Client: The target is a TonB C-terminal domain-containing protein from Phocaeicola coprophilus.

Target sequence: MTKVDDSEVETNAPETLQDVSKKDTPRIYEQSEVDVSAFTSLTGTKLVEFYTKLFKYPLIDSNGEQIPVNGKGQVDLIIDDKGNVIDVVIVKGIQPEIDKEFIRVLKQLPPFRPAQVKGKNVYSKLRAPITVVFK

Starting minibinder: SNKEKLQEAMQPAIGKMAFSQYAAAFGGETEEEMRKHWDEAFDILLEKVKKNNIEFTEEMRKEYREMFDEKLEEALEELRKLKQ

A model of the two together, with the target as the first chain:
């Protein structure tokens, strides 16, 4: 009588050679990968009024000199699973002083509703344009 | 100089235009609401120019209006791409 061999071959490392610091960095999802996008409830006049007062253009130095800037760029907002903006990454800059001010202000956005995958809150990346209309 | 005064007068309008994009992108505002913010930004520029006696000829006004309009359409197109 012939027995069929079972597959209980010992596996010797399901584990953990990937237990380096990378396991402490959650996957950051692109918006195309999520079921529900990150969303902020601050809209309209209140959002714009708040940031108009907060955003201070470093376009005039102590001598009144200004670098002419009329451009567009892109940033990524990194939103954690609690909805906090934990980083702002310049993807395509406009000008270093302007980029720095956008980062400063965008890091102060109030918490978003976080993105979701299969009903779970996830870290996500929101691509946002930045535009300076200046002549 | 008049250039410096005009650049200062532009500052609140720049902020309003820039951050209205985020209200539309992430906060549920429509394209029409974004257009309204940009029209208001232009009105803010006009008010600042008037209050500060900045030289702002009719030719300059038309040039700025056209620039605001062109950049708005670019910003709306970027918004549409984000929502695709």
């Amino acid at each position: 009588m012939t027995k069929v061999d079972d597959s209980e071959v010992e596996t010797n490392a399901p584990e953990t050679l990937q237990d380096v610091s990378k396991k402490d960095t959650p996957r950051i999802y692109e918006q195309s990968e999520v079921d529900v996008s990150a969303f902020t409830s601050l809209t309209g006049t209140k959002l714009v009024e708040f940031y108009t007062k907060l955003f201070k253009y470093p376009l005039i130095d102590s001598n009144g000199e200004q670098i002419p800037v009329n451009g567009k760029g892109q940033v990524d907002l990194i939103i954690d699973d609690k909805g906090n903006v934990i980083d702002v990454v310049i993807v395509k800059g406009i000008q270093p002083e302007i980029d720095k001010e956008f980062i400063r202000v965008l890091k102060q956005l109030p918490p978003f509703r976080p993105a979701q995958v299969k009903g779970k809150n996830v870290y996500s990346k929101l691509r946002a344009p930045i535009t300076v209309v200046f002549k | 100089s008049n250039k410096e005064k005009l650049q200062e007068a532009m500052q609140p309008a720049i902020g309003k235009m820039a951050f209205s994009q985020y209200a539309a992108a992430f906060g549920g505002e429509t394209e029409e609401e974004m257009r309204k913010h940009w029209d208001e930004a232009f009105d803010i520029l006009l008010e600042k120019v008037k209050k500060n006696n900045i030289e702002f000829t009719e030719e300059m006004r038309k040039e700025y209006r056209e620039m605001f309009d062109e950049k708005l359409e670019e910003a709306l197109e970027e918004l549409r791409k984000l929502k695709q």

Consultant: The structures and outcomes here are computed by a structural model, so they are plausible but untested.

Client: What does threonine do in place of the binder's Glu29?

Consultant: Glu29, in a loop, rests against the target's Thr43 and Gly44 and hydrogen-bonds to the Gly44 backbone. The edit brings a large predicted loss, with no reliable placement of the binder. Threonine may be too short to reach along this surface.

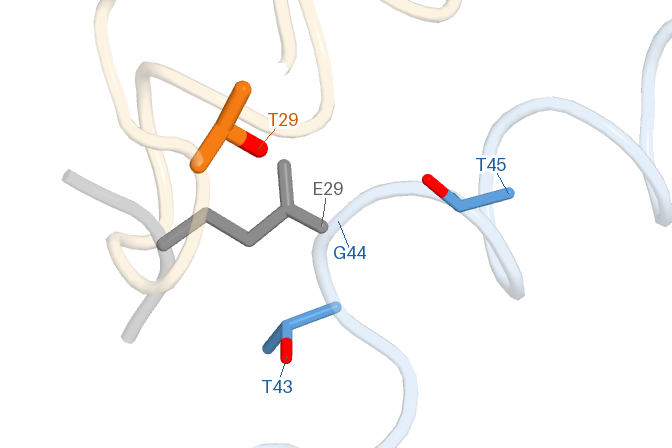
Threonine (orange) in place of Glu29 (gray), with the target's Thr43, Gly44 and Thr45 in blue. In every panel, a dashed line is a polar contact in that particular model; the text goes by what most predictions agree on, which may be fewer bonds.

Client: And glycine in place of Phe26?

Consultant: This first-helix residue nestles among the target's Leu77, Phe112, Leu126 and Ala128, while its backbone hydrogen-bonds to that of Thr40. The modelled interface deteriorates sharply, and the binder's position becomes uncertain. Removing the ring probably leaves a hydrophobic pocket empty.

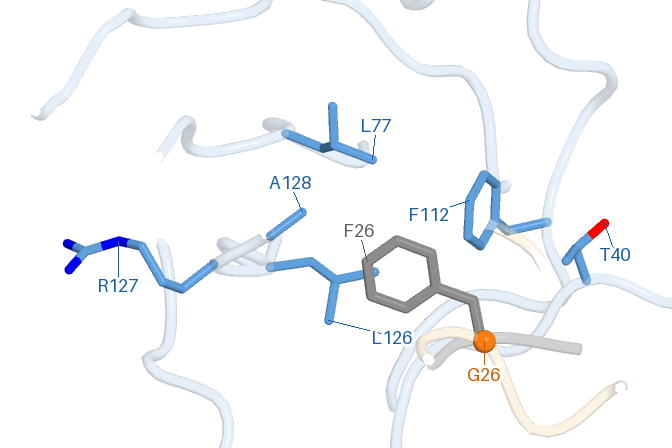
Glycine in place of Phe26, overlaid on the earlier pose, near the target's Leu77, Phe112 and Leu126.

Client: Next door, what about histidine in place of Gly27?

Consultant: Gly27 only grazes the target's Phe39, Thr40, Leu42 and Thr43. The predicted loss is large, and no trustworthy arrangement emerges. The helix likely runs too close to the target here to admit a ring.

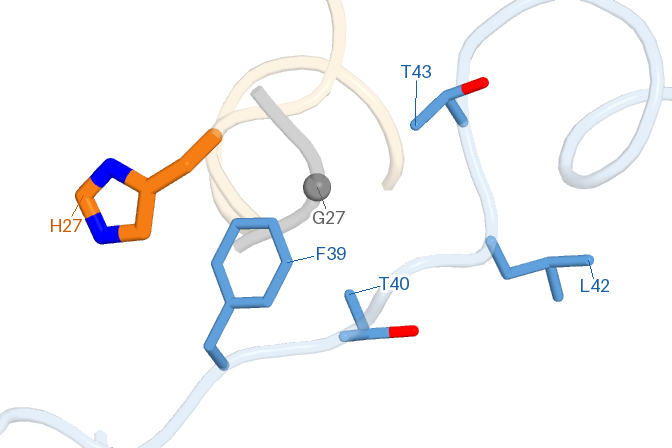
Histidine in place of Gly27, beside the target's Phe39, Thr40, Leu42 and Thr43.

Client: How does tyrosine fare in place of Phe19?

Consultant: Phe19, also on the first helix, lies against the target's Tyr51, Phe55 and Val105. The modelled interface deteriorates badly. Tyrosine keeps Tyr51 and Val105 but trades Phe55 for Leu109, and new contacts elsewhere, including the binder's Ile14 with the target's Phe55, do not compensate. Burying a hydroxyl among nonpolar groups is probably costly.

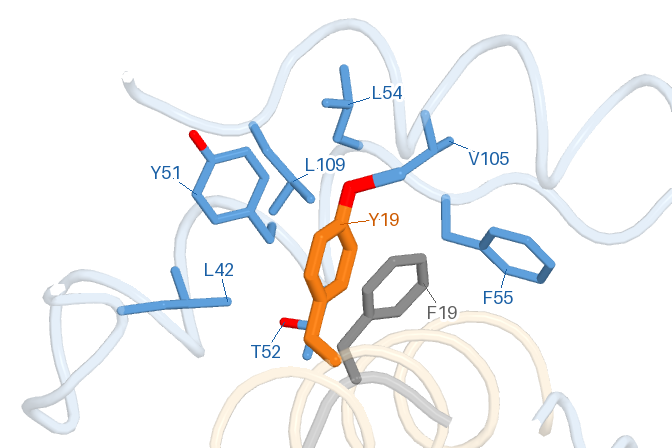
Tyrosine in place of Phe19, with the target's Tyr51, Phe55, Val105 and Leu109.

Client: Suppose glutamine goes in place of Ala23?

Consultant: Ala23 sits a turn further along, brushing the target's Thr43, Gly44 and Leu47. This variant shows a large predicted loss and has no dependable binding geometry. A gap that accommodates a methyl group may have no room for a long, polar side chain.

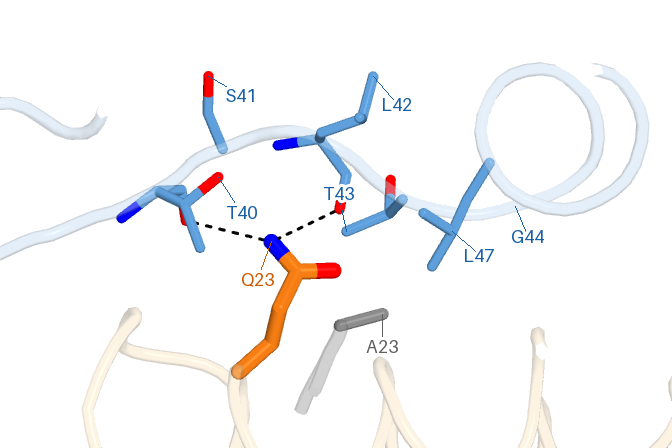
Glutamine in place of Ala23, near the target's Thr43, Gly44 and Leu47.

Client: What happens with serine in place of Phe26?

Consultant: The ring being replaced occupies the pocket formed by the target's Leu77, Phe112, Leu126 and Ala128. A large predicted loss follows, with the docking left unresolved. Serine is small and polar, so presumably it fills that pocket little better than glycine.

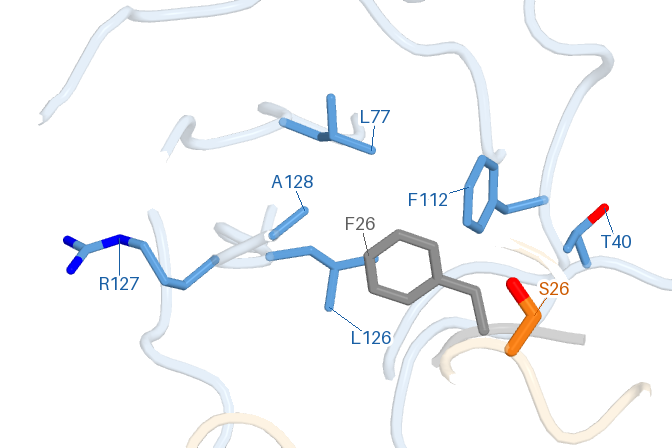
Serine in place of Phe26, superposed on the earlier pose, with the target's Leu77, Phe112 and Ala128.

Client: And valine in place of Gln11?

Consultant: Gln11, early in the first helix, leans on the target's Tyr57. The modelled interface improves, and this variant becomes the parent sequence. Valine keeps Tyr57 and adds Leu59, while the binder's Glu29 gains a hydrogen bond to the backbone of the target's Thr45. A compact nonpolar group likely suits the tyrosine and leucine better than an amide does.

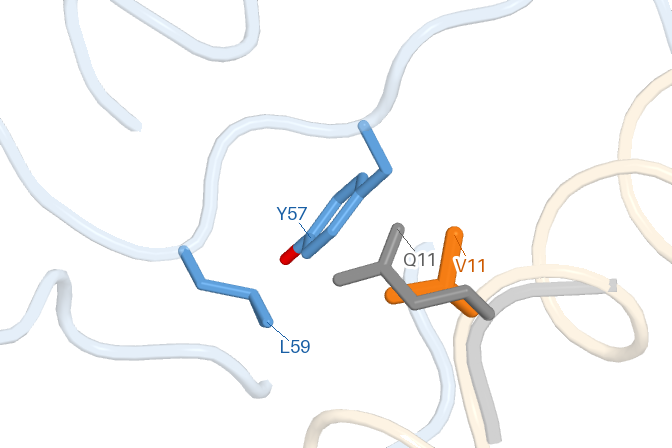
Valine in place of Gln11, beside the target's Tyr57 and Leu59.

Client: With Val11 kept, what does glutamate do in place of Tyr64?

Consultant: Tyr64, on the third helix, lies along the target's Lys135. The result is a predicted loss. Glutamate still touches the lysine but forms no salt bridge, despite their opposite charges. The broad ring probably offers a better surface for the lysine's hydrocarbon stem.

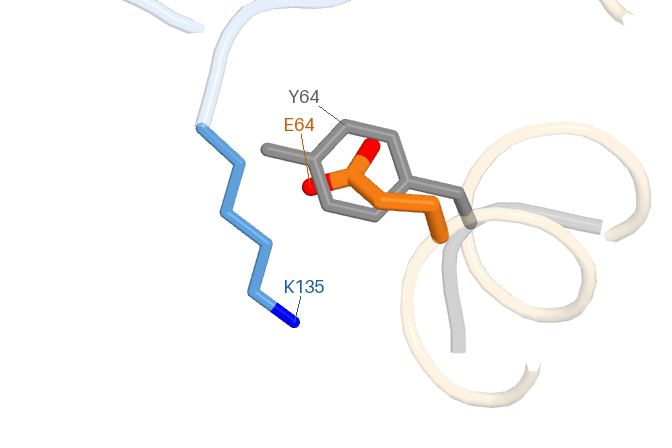
Glutamate in place of Tyr64, next to the target's Lys135.

Client: How about glutamine in place of Ala18?

Consultant: Ala18, midway along the first helix, meets the target's Phe102. The modelled interface deteriorates severely, leaving no credible placement. Glutamine probably needs more space than exists against that ring.

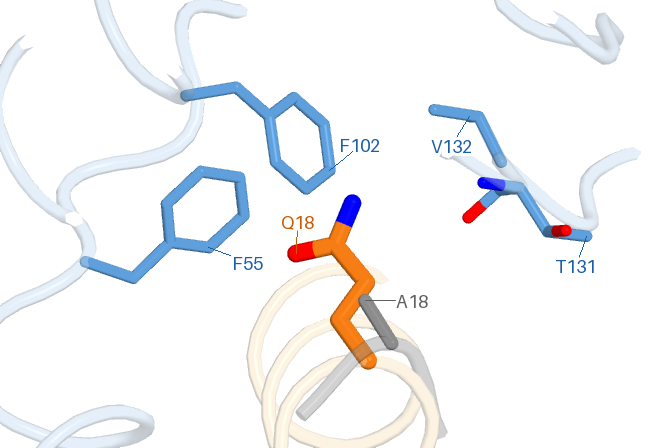
Glutamine in place of Ala18, overlaid on the earlier pose, near the target's Phe55, Phe102 and Val132.

Client: And asparagine in place of His37?

Consultant: His37 reaches from the second helix to the target's Val48. Here the predicted loss is large, and the binder's orientation is in doubt. Asparagine may cover the valine less well than the ring does, though that contact hardly explains so big an effect.

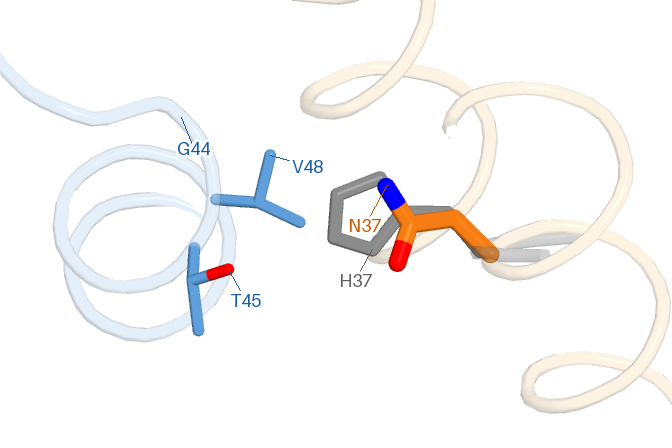
Asparagine in place of His37, superposed on the earlier pose, with the target's Gly44, Thr45 and Val48.

Client: What comes of lysine in place of Phe26?

Consultant: Phe26 is the residue tucked into the pocket around the target's Leu77 and Leu126. The variant suffers a large predicted loss and finds no convincing fit. Lysine has length, but would bring a charge into nonpolar surroundings. Together with glycine and serine, it suggests that the site needs hydrophobic bulk.

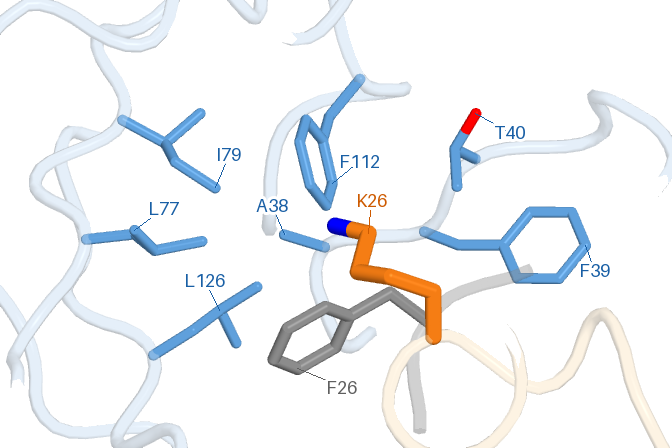
Lysine in place of Phe26, overlaid on the earlier pose, among the target's Phe39, Leu77, Phe112 and Leu126.

Client: What about alanine in place of Tyr64?

Consultant: The tyrosine's partner is the target's Lys135. With this edit the modelled interface deteriorates. Alanine makes no lasting contact with the target, and the binder's Glu29 loses its hydrogen bond to the backbone of the target's Thr45. As with glutamate, the missing ring surface is the likely cost.

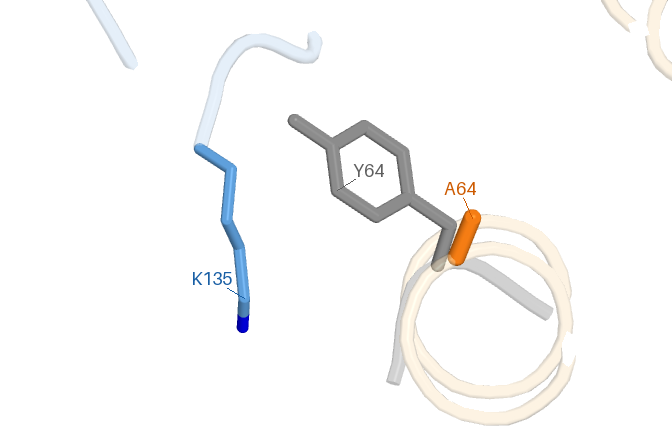
Alanine in place of Tyr64, near the target's Lys135.

Client: And isoleucine in place of Ala18?

Consultant: The alanine's methyl group faces the target's Phe102. This is a large predicted loss, with no well-defined complex. Since polar glutamine and nonpolar isoleucine both fare so poorly, size is probably the constraint.

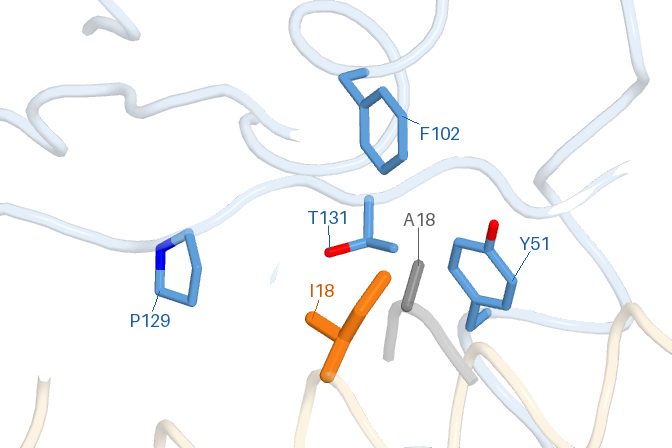
Isoleucine in place of Ala18, with the target's Tyr51, Phe102, Pro129 and Thr131.

Client: How does alanine do in place of Gly27?

Consultant: In the parent sequence, Gly27 just skims the target's Thr40. The edit gives a predicted gain and is carried forward. Alanine lightly touches the target's Thr40, Leu42, Thr43, Gly44 and Leu47. Elsewhere, the binder's Glu63 gains a salt bridge to the target's Lys135, while the binder's Lys16 loses a backbone hydrogen bond to the target's Thr52. A methyl group probably fits where histidine cannot, and alanine also favors a helix more than glycine does.

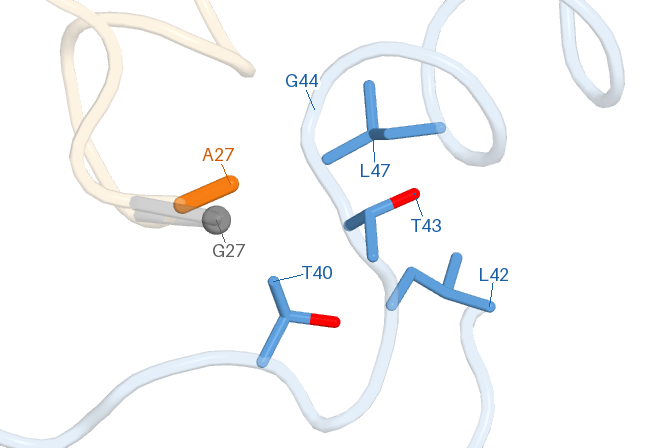
Alanine in place of Gly27, beside the target's Thr40, Leu42, Thr43, Gly44 and Leu47.

Client: The parent sequence now has Val11 and Ala27. What does aspartate do in place of Glu4?

Consultant: Glu4, near the binder's N-terminus, has only a glancing contact with the target's Gln66. The modelled interface is essentially unchanged, so the parent sequence stays. Aspartate makes the same faint contact, and side-chain length seems to matter little at this edge.

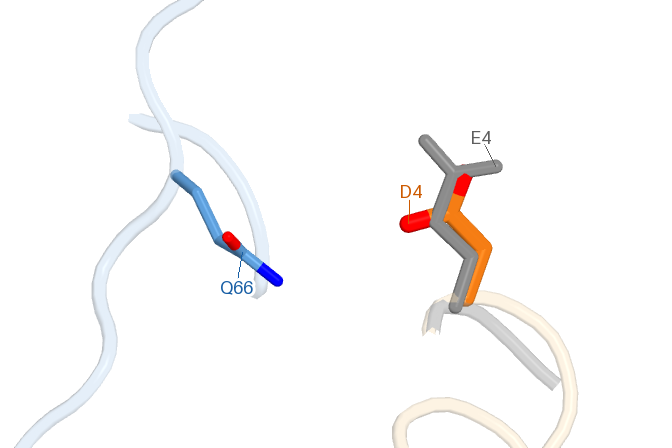
Aspartate in place of Glu4, near the target's Gln66.

Client: And glutamine in place of Glu29?

Consultant: Glu29 now rests on the target's Gly44 and hydrogen-bonds to the Thr45 backbone. The predicted loss is large. Glutamine still meets Gly44 and hydrogen-bonds to Thr45, though no longer to its backbone. A carboxylate may suit the start of this target helix, where backbone amides are typically exposed, better than a neutral group.

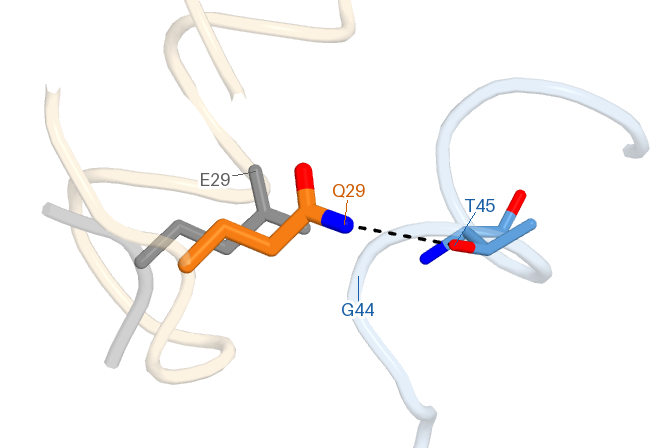
Glutamine in place of Glu29, with the target's Gly44 and Thr45.

Client: What about leucine in place of Glu29?

Consultant: The edit removes the same glutamate from the target's Gly44 and Thr45 backbone. The modelled interface deteriorates, though less than with glutamine. Leucine keeps only Gly44. The binder's Phe26 loses its backbone bond to the target's Thr40, and the salt bridge from the binder's Glu63 disappears. New hydrogen bonds from the binder's Ala27 and His37, to the target's Gly44 and Thr45 respectively, may soften the loss. All three replacements lack the negative charge, which probably matters here.

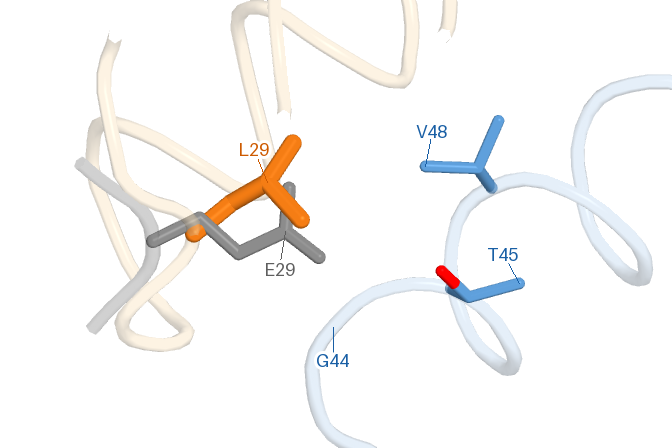
Leucine in place of Glu29, beside the target's Gly44, Thr45 and Val48.

Client: And isoleucine in place of Tyr22?

Consultant: Tyr22, on the first helix, contacts the target's Phe102, Leu106, Ala128 and Ile130. The outcome is a predicted gain, and the edit is kept. Isoleucine retains only Leu106, but the binder's Gln21, Ala25 and Glu78 pick up the target's Ile130, Ala128 and Lys72, respectively. The backbone bond between the binder's Phe26 and the target's Thr40 is lost. The smaller, fully nonpolar side chain may let its neighbors settle closer to the target.

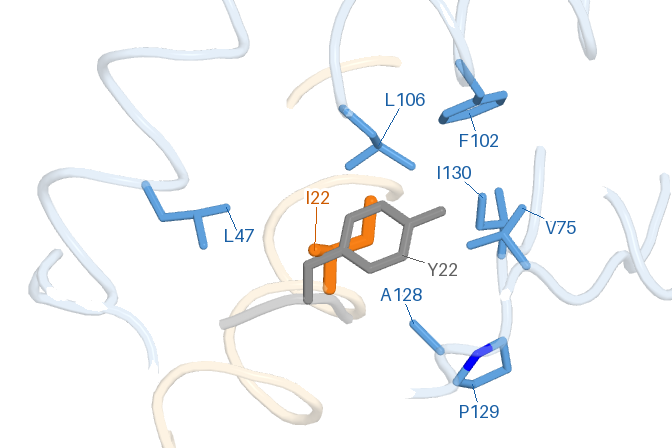
Isoleucine in place of Tyr22, with the target's Phe102, Leu106, Ala128 and Ile130.

Client: Which design is best overall?

Consultant: The one combining valine in place of Gln11, isoleucine in place of Tyr22 and alanine in place of Gly27. It shows a large predicted gain over the start, and its interface is modelled with confidence.

Final sequence: SNKEKLQEAMVPAIGKMAFSQIAAAFAGETEEEMRKHWDEAFDILLEKVKKNNIEFTEEMRKEYREMFDEKLEEALEELRKLKQ

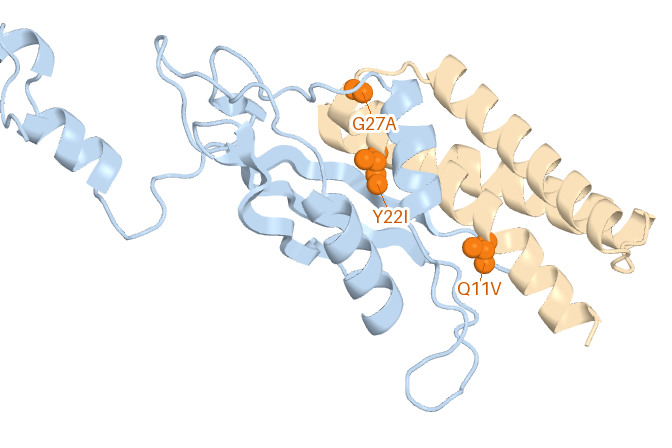
The final complex, with the target pale blue, the binder pale orange and the changed side chains, Val11, Ile22 and Ala27, as orange spheres.

Client: So what does this target want from a binder?

Consultant: The predictions favor a largely nonpolar first helix with carefully matched side-chain sizes. The binder's Phe19 lies among the target's Leu47, Tyr51, Phe55, Phe102 and Val105, and its Phe26 against the target's Leu77, Leu126 and Ala128. Both are best kept as phenylalanine among the options tried. Branched hydrophobic residues suit binder position 11, facing the target's Tyr57 and Leu59, and position 22, facing Leu106. Alanine is favored at binder positions 18, 23 and 27, where space appears tight.

Beyond that helix, the predictions favor the binder's Glu29 at the target's Thr45 backbone, His37 against Val48, and Tyr64 along Lys135. The binder's Met17, Trp38, Met67 and Phe68 gather around the target's Val133, and its Gln21 hydrogen-bonds to the target's Thr131, though no edit tests these.

The things to avoid in the binder are bulk at the three alanine positions, a hydroxyl on the ring at 19, small or charged residues at 26, a neutral residue at 29, and removal of the rings at 37 and 64.